Computed steps toward a tighter minibinder for a DIM6/NTAB-family protein

The target is a conserved protein of the DIM6/NTAB family from Actinomycetes, and the sequence shown may be only one of its domains. The binder is a minibinder of 88 residues. Nothing here is measured: the complexes are modeled, and the binding outcomes are predictions drawn from those models.

Target sequence: MTVGRVRPEERLRSVEVLREEFRRLMSRYFTGVTVVTSNDGEGKPHGLTCNSLTSVTLTPPTLLVCLNLCSGTLAAIRHSRGFVVNLLHDRARTTAKLFSSAAENRFRRVSWTSSPVLGLPWLDADAHSIAECRVTDTHVVGDHAIVYGEVTEVTMVEDTSCHPLLYGMRTFFDAPESVSATRKEDAVLANGHGSTG

The site mixes charge with grease. The target's helices offer arginines (Arg19, Arg23, Arg78) beside Met26, Leu74 and Ala75. Its strands and loops add Thr49, Asn51, Tyr167, Arg170 and Phe172 on one side, and the stretch from Asn68 to Gly72 on another. Asp143 supplies a negative charge of its own.

Starting binder sequence: MTYTFDELVDGYDDESAASLDAESAEELAEAAERYGPEWAIEQLLAAFEGDLSTGGEGQDPERVAYLASFALSPEHRERFKRRYREAR

Co-folded model of the target and the binder:
Amino acid sequence: MTVGRVRPEERLRSVEVLREEFRRLMSRYFTGVTVVTSNDGEGKPHGLTCNSLTSVTLTPPTLLVCLNLCSGTLAAIRHSRGFVVNLLHDRARTTAKLFSSAAENRFRRVSWTSSPVLGLPWLDADAHSIAECRVTDTHVVGDHAIVYGEVTEVTMVEDTSCHPLLYGMRTFFDAPESVSATRKEDAVLANGHGSTG
Amino acid sequence: MTYTFDELVDGYDDESAASLDAESAEELAEAAERYGPEWAIEQLLAAFEGDLSTGGEGQDPERVAYLASFALSPEHRERFKRRYREAR
């Protein structure tokens, strides 16, 4: 029954209502989770958790991320002209929450190293896949910047028991129960206790 | 010398590390002029929320205060400070 949803003359709504409906719509778009990292002009590492990642083209390999203008990570990216996209595995929920907060000393609480080309923070322990990028352009929309990056290096974890961290309905998810039940061998390897059971 | 959040919003430390991002401060101020000061207050408050679906993260209060000092008139700074305290 579609008659009871909304009639045309009842669709007049405030910008606030549309903004909330849009936020709700986007929460239903399930994604992986990334921590975007870079260095500022003093060499201090910065990072933020986001899911505004999109593949743009393969020629040359190009992606984009969308960052709040208030972001210290955006400021670092503007200085270094580069960034790293660290796609988090499902055991890295704590890291995802850490980099979505204003907590202090965040880079002292995770394992990281320097990226191969640009020397930027590389979260090799928490990520299943990592891309290093050189900034090629930025574009401002309202309170956000779209940052385009040409990919300079990629690394992927070859462990088949390593699954991506998921985000949707404003919630982080572990590996789905059905995947875990179907992939017992992979689940055992993912736990690190798998050889013993 | 350290500054409180309210003092940073009022621009007392305009030479902090946040000055290294003058471009973002100018862009936010331009957006505030375009969309209005109430819109700007909402975006600055929303910057503290870690809502991944909008590309946001929980931002450093000192950095948000610095950007507020550029984007908001003195009248709107007071409103922003009140709203920040109420949201804590």

In the starting model, the binder meets this surface with its third, fourth and fifth helices and with the long loop around residues 50 to 59. This design is the first parent. Each step tries one or more swaps on the current parent, and a variant replaces it only if it is predicted to bind better.

The first step is p.Glu27Asp + p.Gln59Glu + p.Tyr84Arg, and predicted binding to the target goes sharply downward. In the parent, the binder's Glu27, on helix 3, forms a salt bridge with the target's Arg78 and packs against Val140. Gln59, in the long loop, rests on the target's Cys70 and Ser71, while Tyr84 has no steady contact. The model places none of the new side chains reliably. Asp27 keeps the negative charge but is shorter, so it may reach Arg78 less well, though the three swaps cannot be separated. The parent stays.

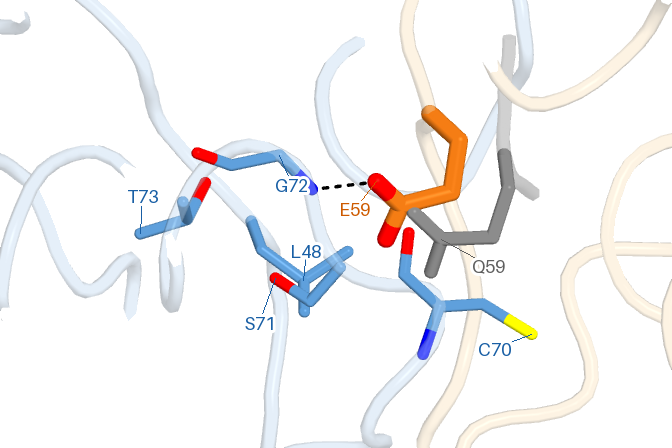
Close-up of p.Gln59Glu, with the old side chain in gray, the new one in orange and the target's Leu48, Cys70, Ser71, Gly72 and Thr73 in blue. In every panel, a dashed line is a polar contact in that particular model; the text follows the consensus of the predictions, so the two can differ.

Next comes a quick pass on p.Glu23Asp + p.Gln43Asp: the pair is predicted to hurt binding badly. The binder's Glu23 pairs with the target's Arg78 in the parent, and Gln43, one helix along, packs on the target's Asp143. No dependable position emerges for either new residue. A likely problem is that Asp43 brings a negative charge up to Asp143, which is also negative. The shorter Asp23 may contribute too, and the parent is kept.

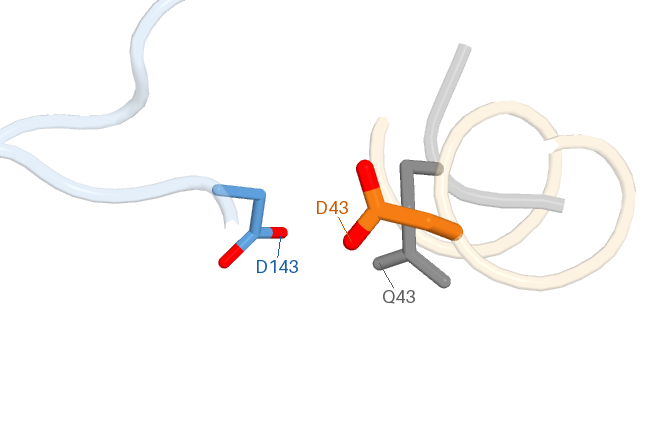
Close-up of p.Gln43Asp, old side chain gray and new one orange, beside the target's Asp143 in blue.

After p.Leu52Phe + p.Gly56Ser, the binder is predicted to hold on to the target about as tightly as the parent does. The parent's Leu52 sits in the loop against the target's Thr49, Cys50, Asn51, Tyr167 and Phe172. Phe52 keeps the first four, gives up Phe172 and picks up Val33. Ser56 now packs on Asn68, where Gly56 only grazed Thr49 and His144. A few contacts also appear elsewhere, such as the binder's Tyr35 on the target's Gly142. Phenylalanine is apolar like leucine, which may be why the exchange costs so little. With no gain predicted, the swaps are not carried forward.

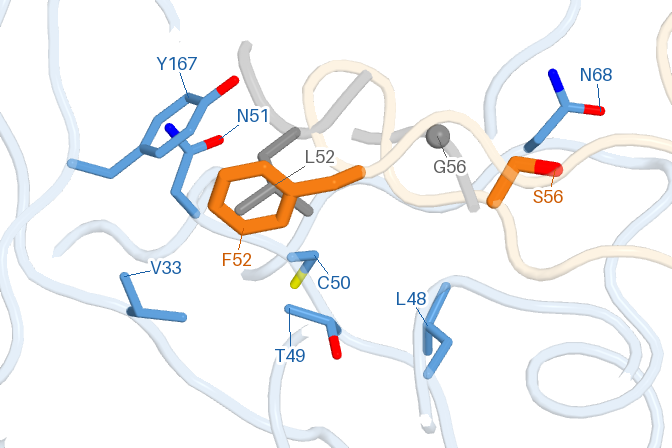
Close-up of p.Leu52Phe + p.Gly56Ser, old side chains gray and new ones orange, with the target's Val33, Leu48, Thr49, Cys50, Asn51, Asn68 and Tyr167 in blue.

The next step is p.Ser24Trp + p.Asp60Phe + p.Arg63Phe, with predicted binding far downward. The binder's Arg63, on helix 5, hydrogen-bonds through its side chain to the backbone of the target's Cys70 and packs on Gly72. Ser24 and Asp60 make only light contact in the parent. The new side chains have no trustworthy placement, but phenylalanine cannot make the hydrogen bond that Arg63 makes, and that is one plausible cost. The parent does not change.

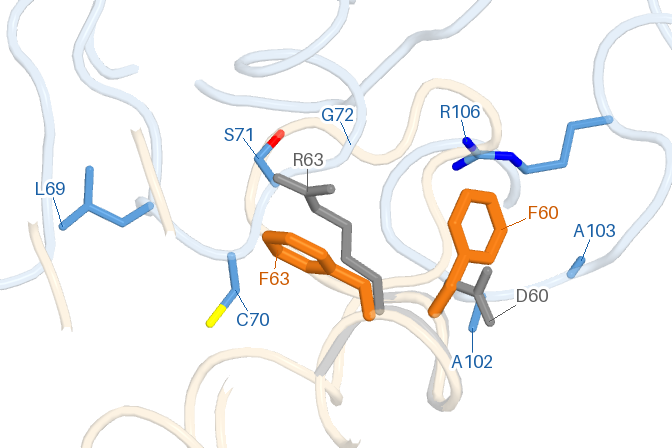
Close-up of p.Asp60Phe and p.Arg63Phe laid onto the parent's pose, old side chains gray and new ones orange, with the target's Leu69, Cys70, Ser71, Gly72, Ala102, Ala103 and Arg106 in blue.

A quick pass on p.Glu23Leu + p.Gln59Glu + p.Arg63Leu: the trio is predicted to hurt binding severely. All three positions touch the target in the parent, Glu23 at Arg78, Gln59 at Cys70 and Ser71, and Arg63 at Cys70 and Gly72. The model cannot settle the replacements. Leu23 has no charge to offer Arg78, which probably matters, but the step does not show which swap does the most harm. The parent stands.

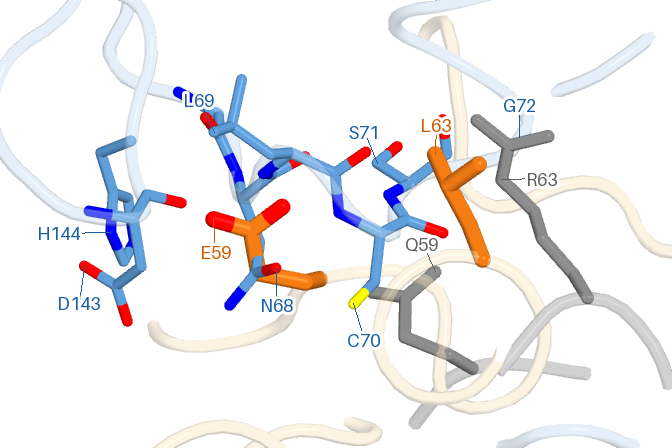
Close-up of p.Gln59Glu and p.Arg63Leu laid onto the parent's pose, old side chains gray and new ones orange, with the target's Leu67, Asn68, Leu69, Cys70, Ser71, Gly72, Asp143 and His144 in blue.

After p.Leu44Lys + p.Thr54Asn + p.Arg63Met, the binder is predicted to hold the target far more loosely than the parent does. Leu44 just brushes the target's Cys70 in the parent, and Thr54 uses its backbone to hydrogen-bond to His144. Arg63 again supplies the side-chain hydrogen bond to the backbone of Cys70. None of the new contacts can be read with confidence. Methionine is uncharged and poorly suited to replacing that hydrogen bond, so Met63 is a reasonable suspect, not a proven one. The parent remains.

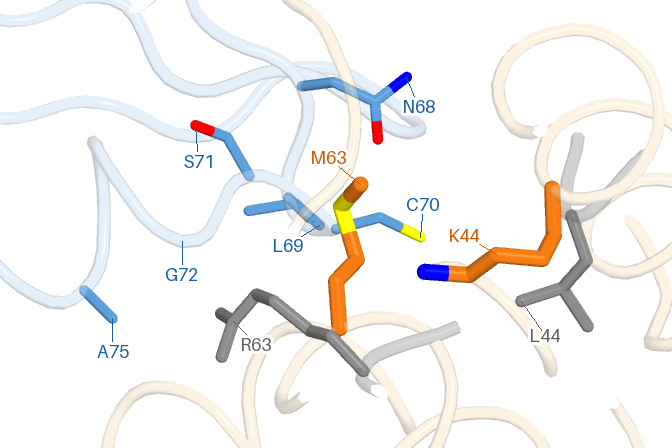
Close-up of p.Leu44Lys and p.Arg63Met laid onto the parent's pose, old side chains gray and new ones orange, with the target's Asn68, Leu69, Cys70, Ser71, Gly72 and Ala75 in blue.

Now p.Glu42Ser + p.Asp51Lys, and predicted binding drops steeply. The binder's Asp51, in the loop, forms salt bridges with two target arginines, Arg23 and Arg170. Glu42, on helix 4, lightly touches a third, Arg19. Where the new side chains settle is unclear. Lys51 turns an attraction into a likely repulsion, positive against positive, and Ser42 also removes a negative charge. The swaps are dropped.

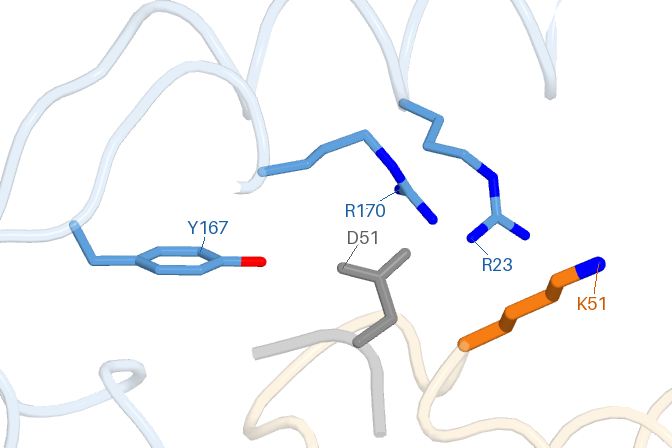
Close-up of p.Asp51Lys laid onto the parent's pose, old side chain gray and new one orange, with the target's Arg23, Tyr167 and Arg170 in blue.

A quick pass on p.Glu23Ser + p.Pro61Leu + p.Leu67Glu: this set, too, is predicted to be strongly harmful to binding. Glu23 is the partner of the target's Arg78, Leu67 on helix 5 packs on Cys70, and Pro61 has no steady contact. The model leaves the replacements unresolved. Serine carries no charge, so the pairing with Arg78 is presumably lost, although Glu67 may do damage as well. The parent is unchanged.

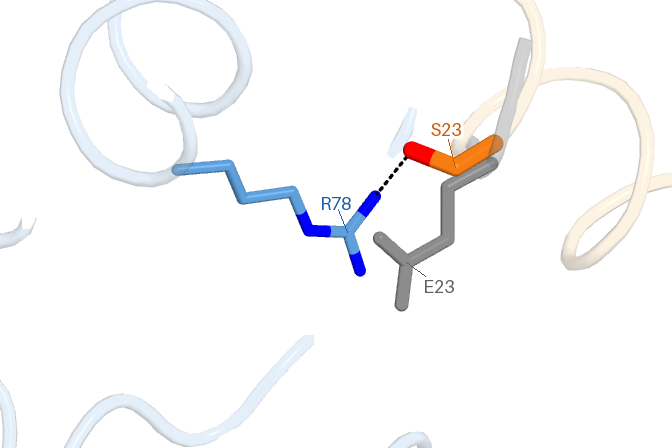
Close-up of p.Glu23Ser, old side chain gray and new one orange, with the target's Arg78 in blue.

After p.Leu28Arg + p.Glu42Pro + p.Ser53Lys, the modeled binder keeps a much looser hold on the target than the parent does. All three parent residues touch the target only lightly: Leu28 at Leu69, Glu42 at Arg19, and Ser53 at Met26, Asn51 and Tyr167. The new contacts cannot be judged. One possible cost is that Lys53 adds positive charge near Arg23 and Arg170, the arginines that neighboring Asp51 pairs with. The parent stays in place.

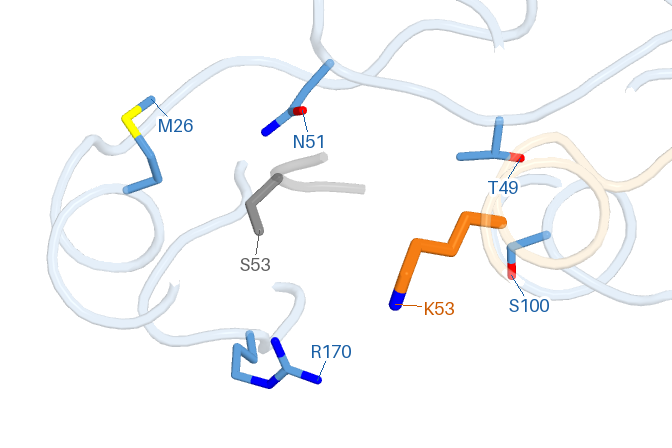
Close-up of p.Ser53Lys laid onto the parent's pose, old side chain gray and new one orange, with the target's Met26, Thr49, Asn51, Ser100 and Arg170 in blue.

The next step, p.Asp21Glu + p.Gly56Pro + p.Gln59Met, sends predicted binding far downward. In the parent, the binder's Asp21 packs on the target's Ala75, Gly56 grazes Thr49 and His144, and Gln59 lies on Cys70 and Ser71. With no dependable placement for the new residues, the contacts do not explain the size of the loss or assign it to one swap. The parent holds.

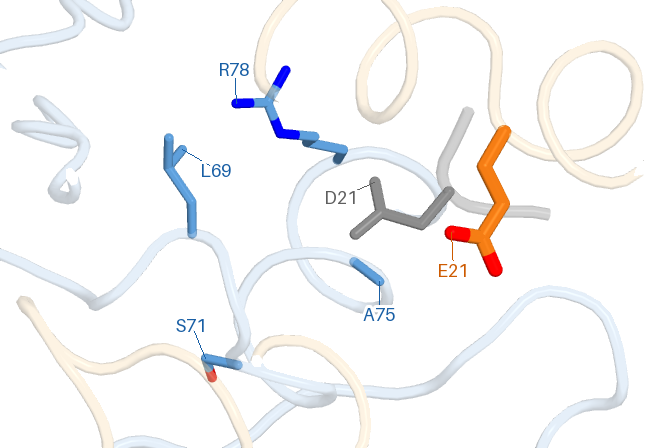
Close-up of p.Asp21Glu laid onto the parent's pose, old side chain gray and new one orange, with the target's Leu69, Ser71, Ala75 and Arg78 in blue.

A quick pass on p.Ser16Val + p.Glu42Asp + p.Leu67Phe: the set is predicted to help binding, by a clear margin. Phe67 keeps the contact with the target's Cys70 and adds Leu69. Asp42 still only brushes Arg19, and position 16 touches nothing before or after. Elsewhere the binder's Leu28 now packs on Asp143, while Ala47 loses its packing on Cys70. The larger aromatic ring probably covers more of the apolar surface, but no variant isolates it. All three swaps are carried forward in a new parent.

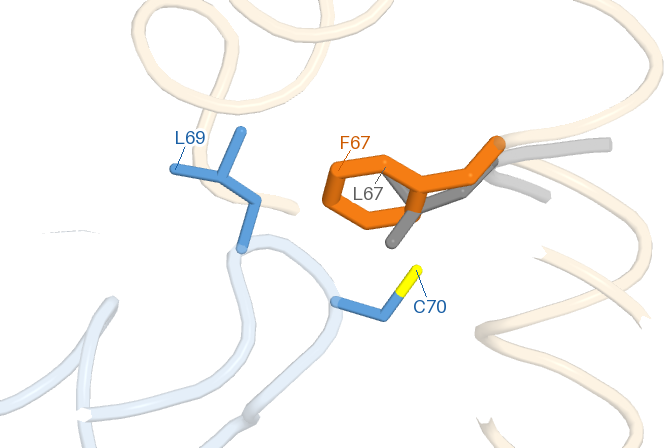
Close-up of p.Leu67Phe, old side chain gray and new one orange, with the target's Leu69 and Cys70 in blue.

After p.Ser24Pro + p.Leu28Phe + p.Ala47Glu, the binder is predicted to grip the target far more loosely than the new parent does. In that parent, Ser24 packs on the target's Leu69 and hydrogen-bonds to Arg78, Leu28 packs on Leu69 and Asp143, and Ala47 skims Asn68. The replacements have no reliable pose. Proline lacks serine's hydroxyl, so the link to Arg78 may be lost, but the other two swaps could matter as much. The parent is retained.

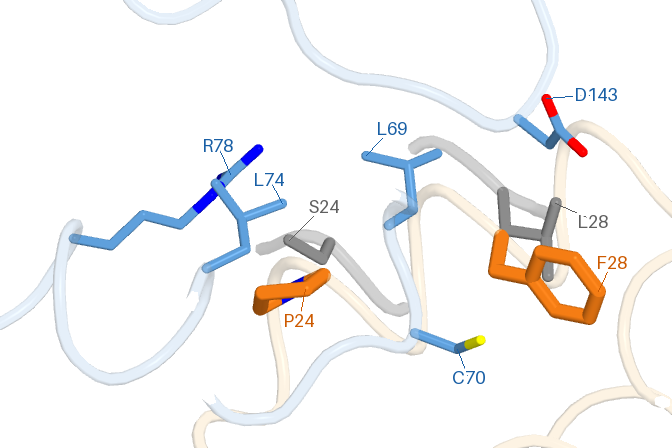
Close-up of p.Ser24Pro and p.Leu28Phe, old side chains gray and new ones orange, with the target's Leu69, Cys70, Leu74, Arg78 and Asp143 in blue.

Then p.Ser24Arg + p.Ala47Thr + p.Phe67Met, and predicted binding again falls a long way. The same Ser24 contacts are at stake, along with Phe67 on the target's Leu69 and Cys70. The model gives no firm position for any new side chain. Arg24 would set a positive charge close to the target's Arg78, a likely source of repulsion. Whether Met67 also costs something cannot be separated out, and the parent survives.

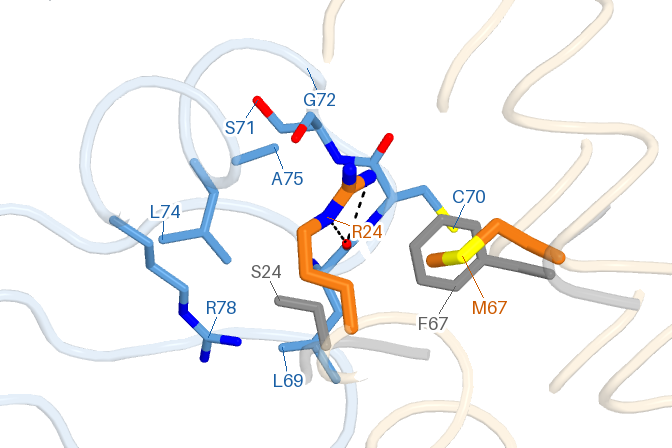
Close-up of p.Ser24Arg and p.Phe67Met, old side chains gray and new ones orange, with the target's Leu69, Cys70, Ser71, Gly72, Leu74, Ala75 and Arg78 in blue.

A quick pass on p.Gln43Ala + p.Glu57Asp: the pair is predicted to help binding greatly. Ala43 still packs on the target's Asp143, so a long polar side chain may not be needed there. Asp57 gives up a salt bridge with Arg106 and firm packing, keeping light touches on Leu48, Thr49 and Ser100. Meanwhile the binder's Glu49 gains a salt bridge with Arg23, and Asp51 gains a hydrogen bond to Tyr167 and packing on Arg170. Thr54 loses its backbone hydrogen bond to His144. The contacts do not show which swap brings the gain. Both join the parent.

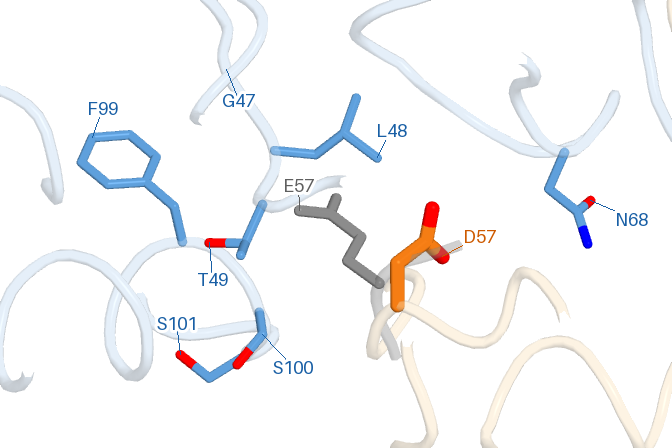
Close-up of p.Glu57Asp, old side chain gray and new one orange, with the target's Gly47, Leu48, Thr49, Asn68, Phe99, Ser100 and Ser101 in blue.

After p.Ser53Arg + p.Phe67Leu, the binder is predicted to cling to the target much less tightly than the parent does. This time the new contacts are readable. Arg53 only grazes Met26, Tyr29, Asn51 and Ser52, where Ser53 packed on Met26. Leu67 keeps Cys70 but loses Leu69. The binder's Ser24 and Leu28 also lose packing, on Leu69 and Asp143 respectively, and Asp51 loses its hydrogen bond to Tyr167. Arg53 probably suffers from the positive charge already present at Arg23 and Arg170, though Leu67 may share the blame. The parent is kept.

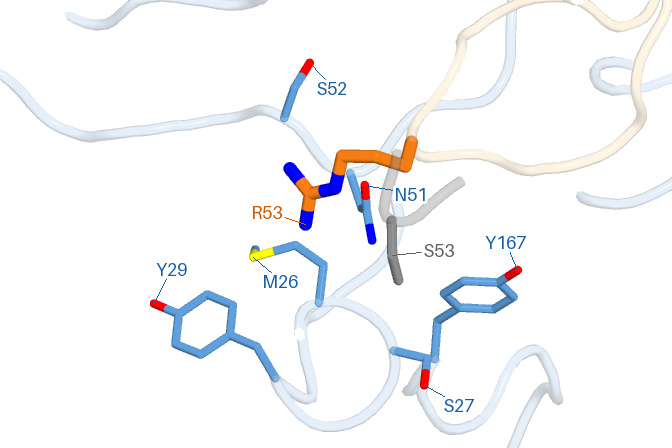
Close-up of p.Ser53Arg, old side chain gray and new one orange, with the target's Met26, Ser27, Tyr29, Asn51, Ser52 and Tyr167 in blue.

The step p.Gly50Leu + p.Gly58Trp takes predicted binding far downward. Both glycines lie in the binder's loop, Gly50 just touching the target's Tyr167 and Gly58 grazing Ser100, Ser101 and Ala102. The model cannot place the new side chains securely. Glycine has no side chain, so the added bulk may not fit against the target, but neither swap is tested alone. The parent does not change.

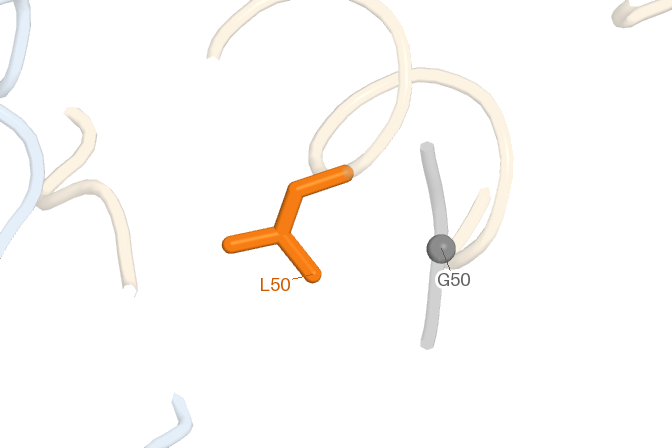
Close-up of p.Gly50Leu laid onto the parent's pose, old side chain gray and new one orange, with no target residue close enough to be drawn.

The best design is therefore the parent carrying p.Ser16Val + p.Glu42Asp + p.Gln43Ala + p.Glu57Asp + p.Leu67Phe, and it is predicted to bind far better than the starting design.

Final binder sequence: MTYTFDELVDGYDDEVAASLDAESAEELAEAAERYGPEWAIDALLAAFEGDLSTGGDGQDPERVAYFASFALSPEHRERFKRRYREAR

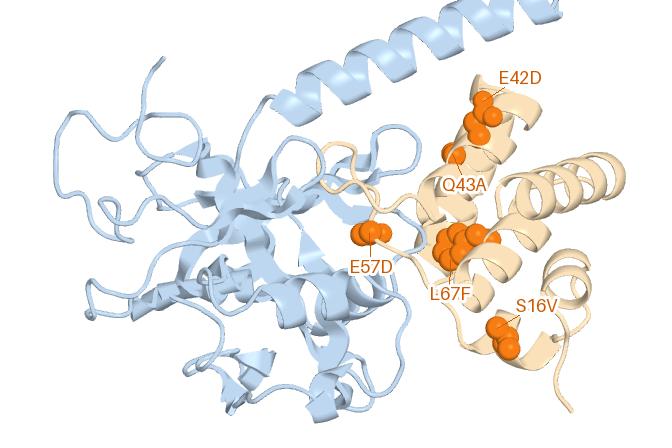
The whole final complex, with the target in pale blue, the binder in pale orange and the side chains that differ from the start shown as orange spheres.

What this target seems to want, first of all, is negative charge facing its arginines. In the final model, the binder's Asp21, Glu23 and Glu27 pair with Arg78, Asp42 with Arg19, Glu49 with Arg23, and Asp51 with Arg170. Every set that changes Glu23, to Asp, Leu or Ser, is predicted to lose badly, as is the one that reverses Asp51. Position 42 accepts Asp within an improving set, while Ser and Pro appear only in losing ones.

The stretch from Leu69 to Gly72 wants a mix. The predictions favor an aromatic Phe67 over Leu, Met or Glu, Arg63 for its hydrogen bond to the backbone of Cys70, and a neutral, polar Gln59. At the loop, position 52 should be apolar, with Leu and Phe predicted to serve about equally, and position 53 should stay small and uncharged. Ser24 looks worth keeping beside Arg78, and Ala43 suits Asp143 better than Asp does.

The things to avoid are added positive charge near the arginines, negative charge near Asp143, and bulk at Gly50 or Gly58. Because every step combines swaps, these are leanings of the predictions, and single swaps would be the way to test them.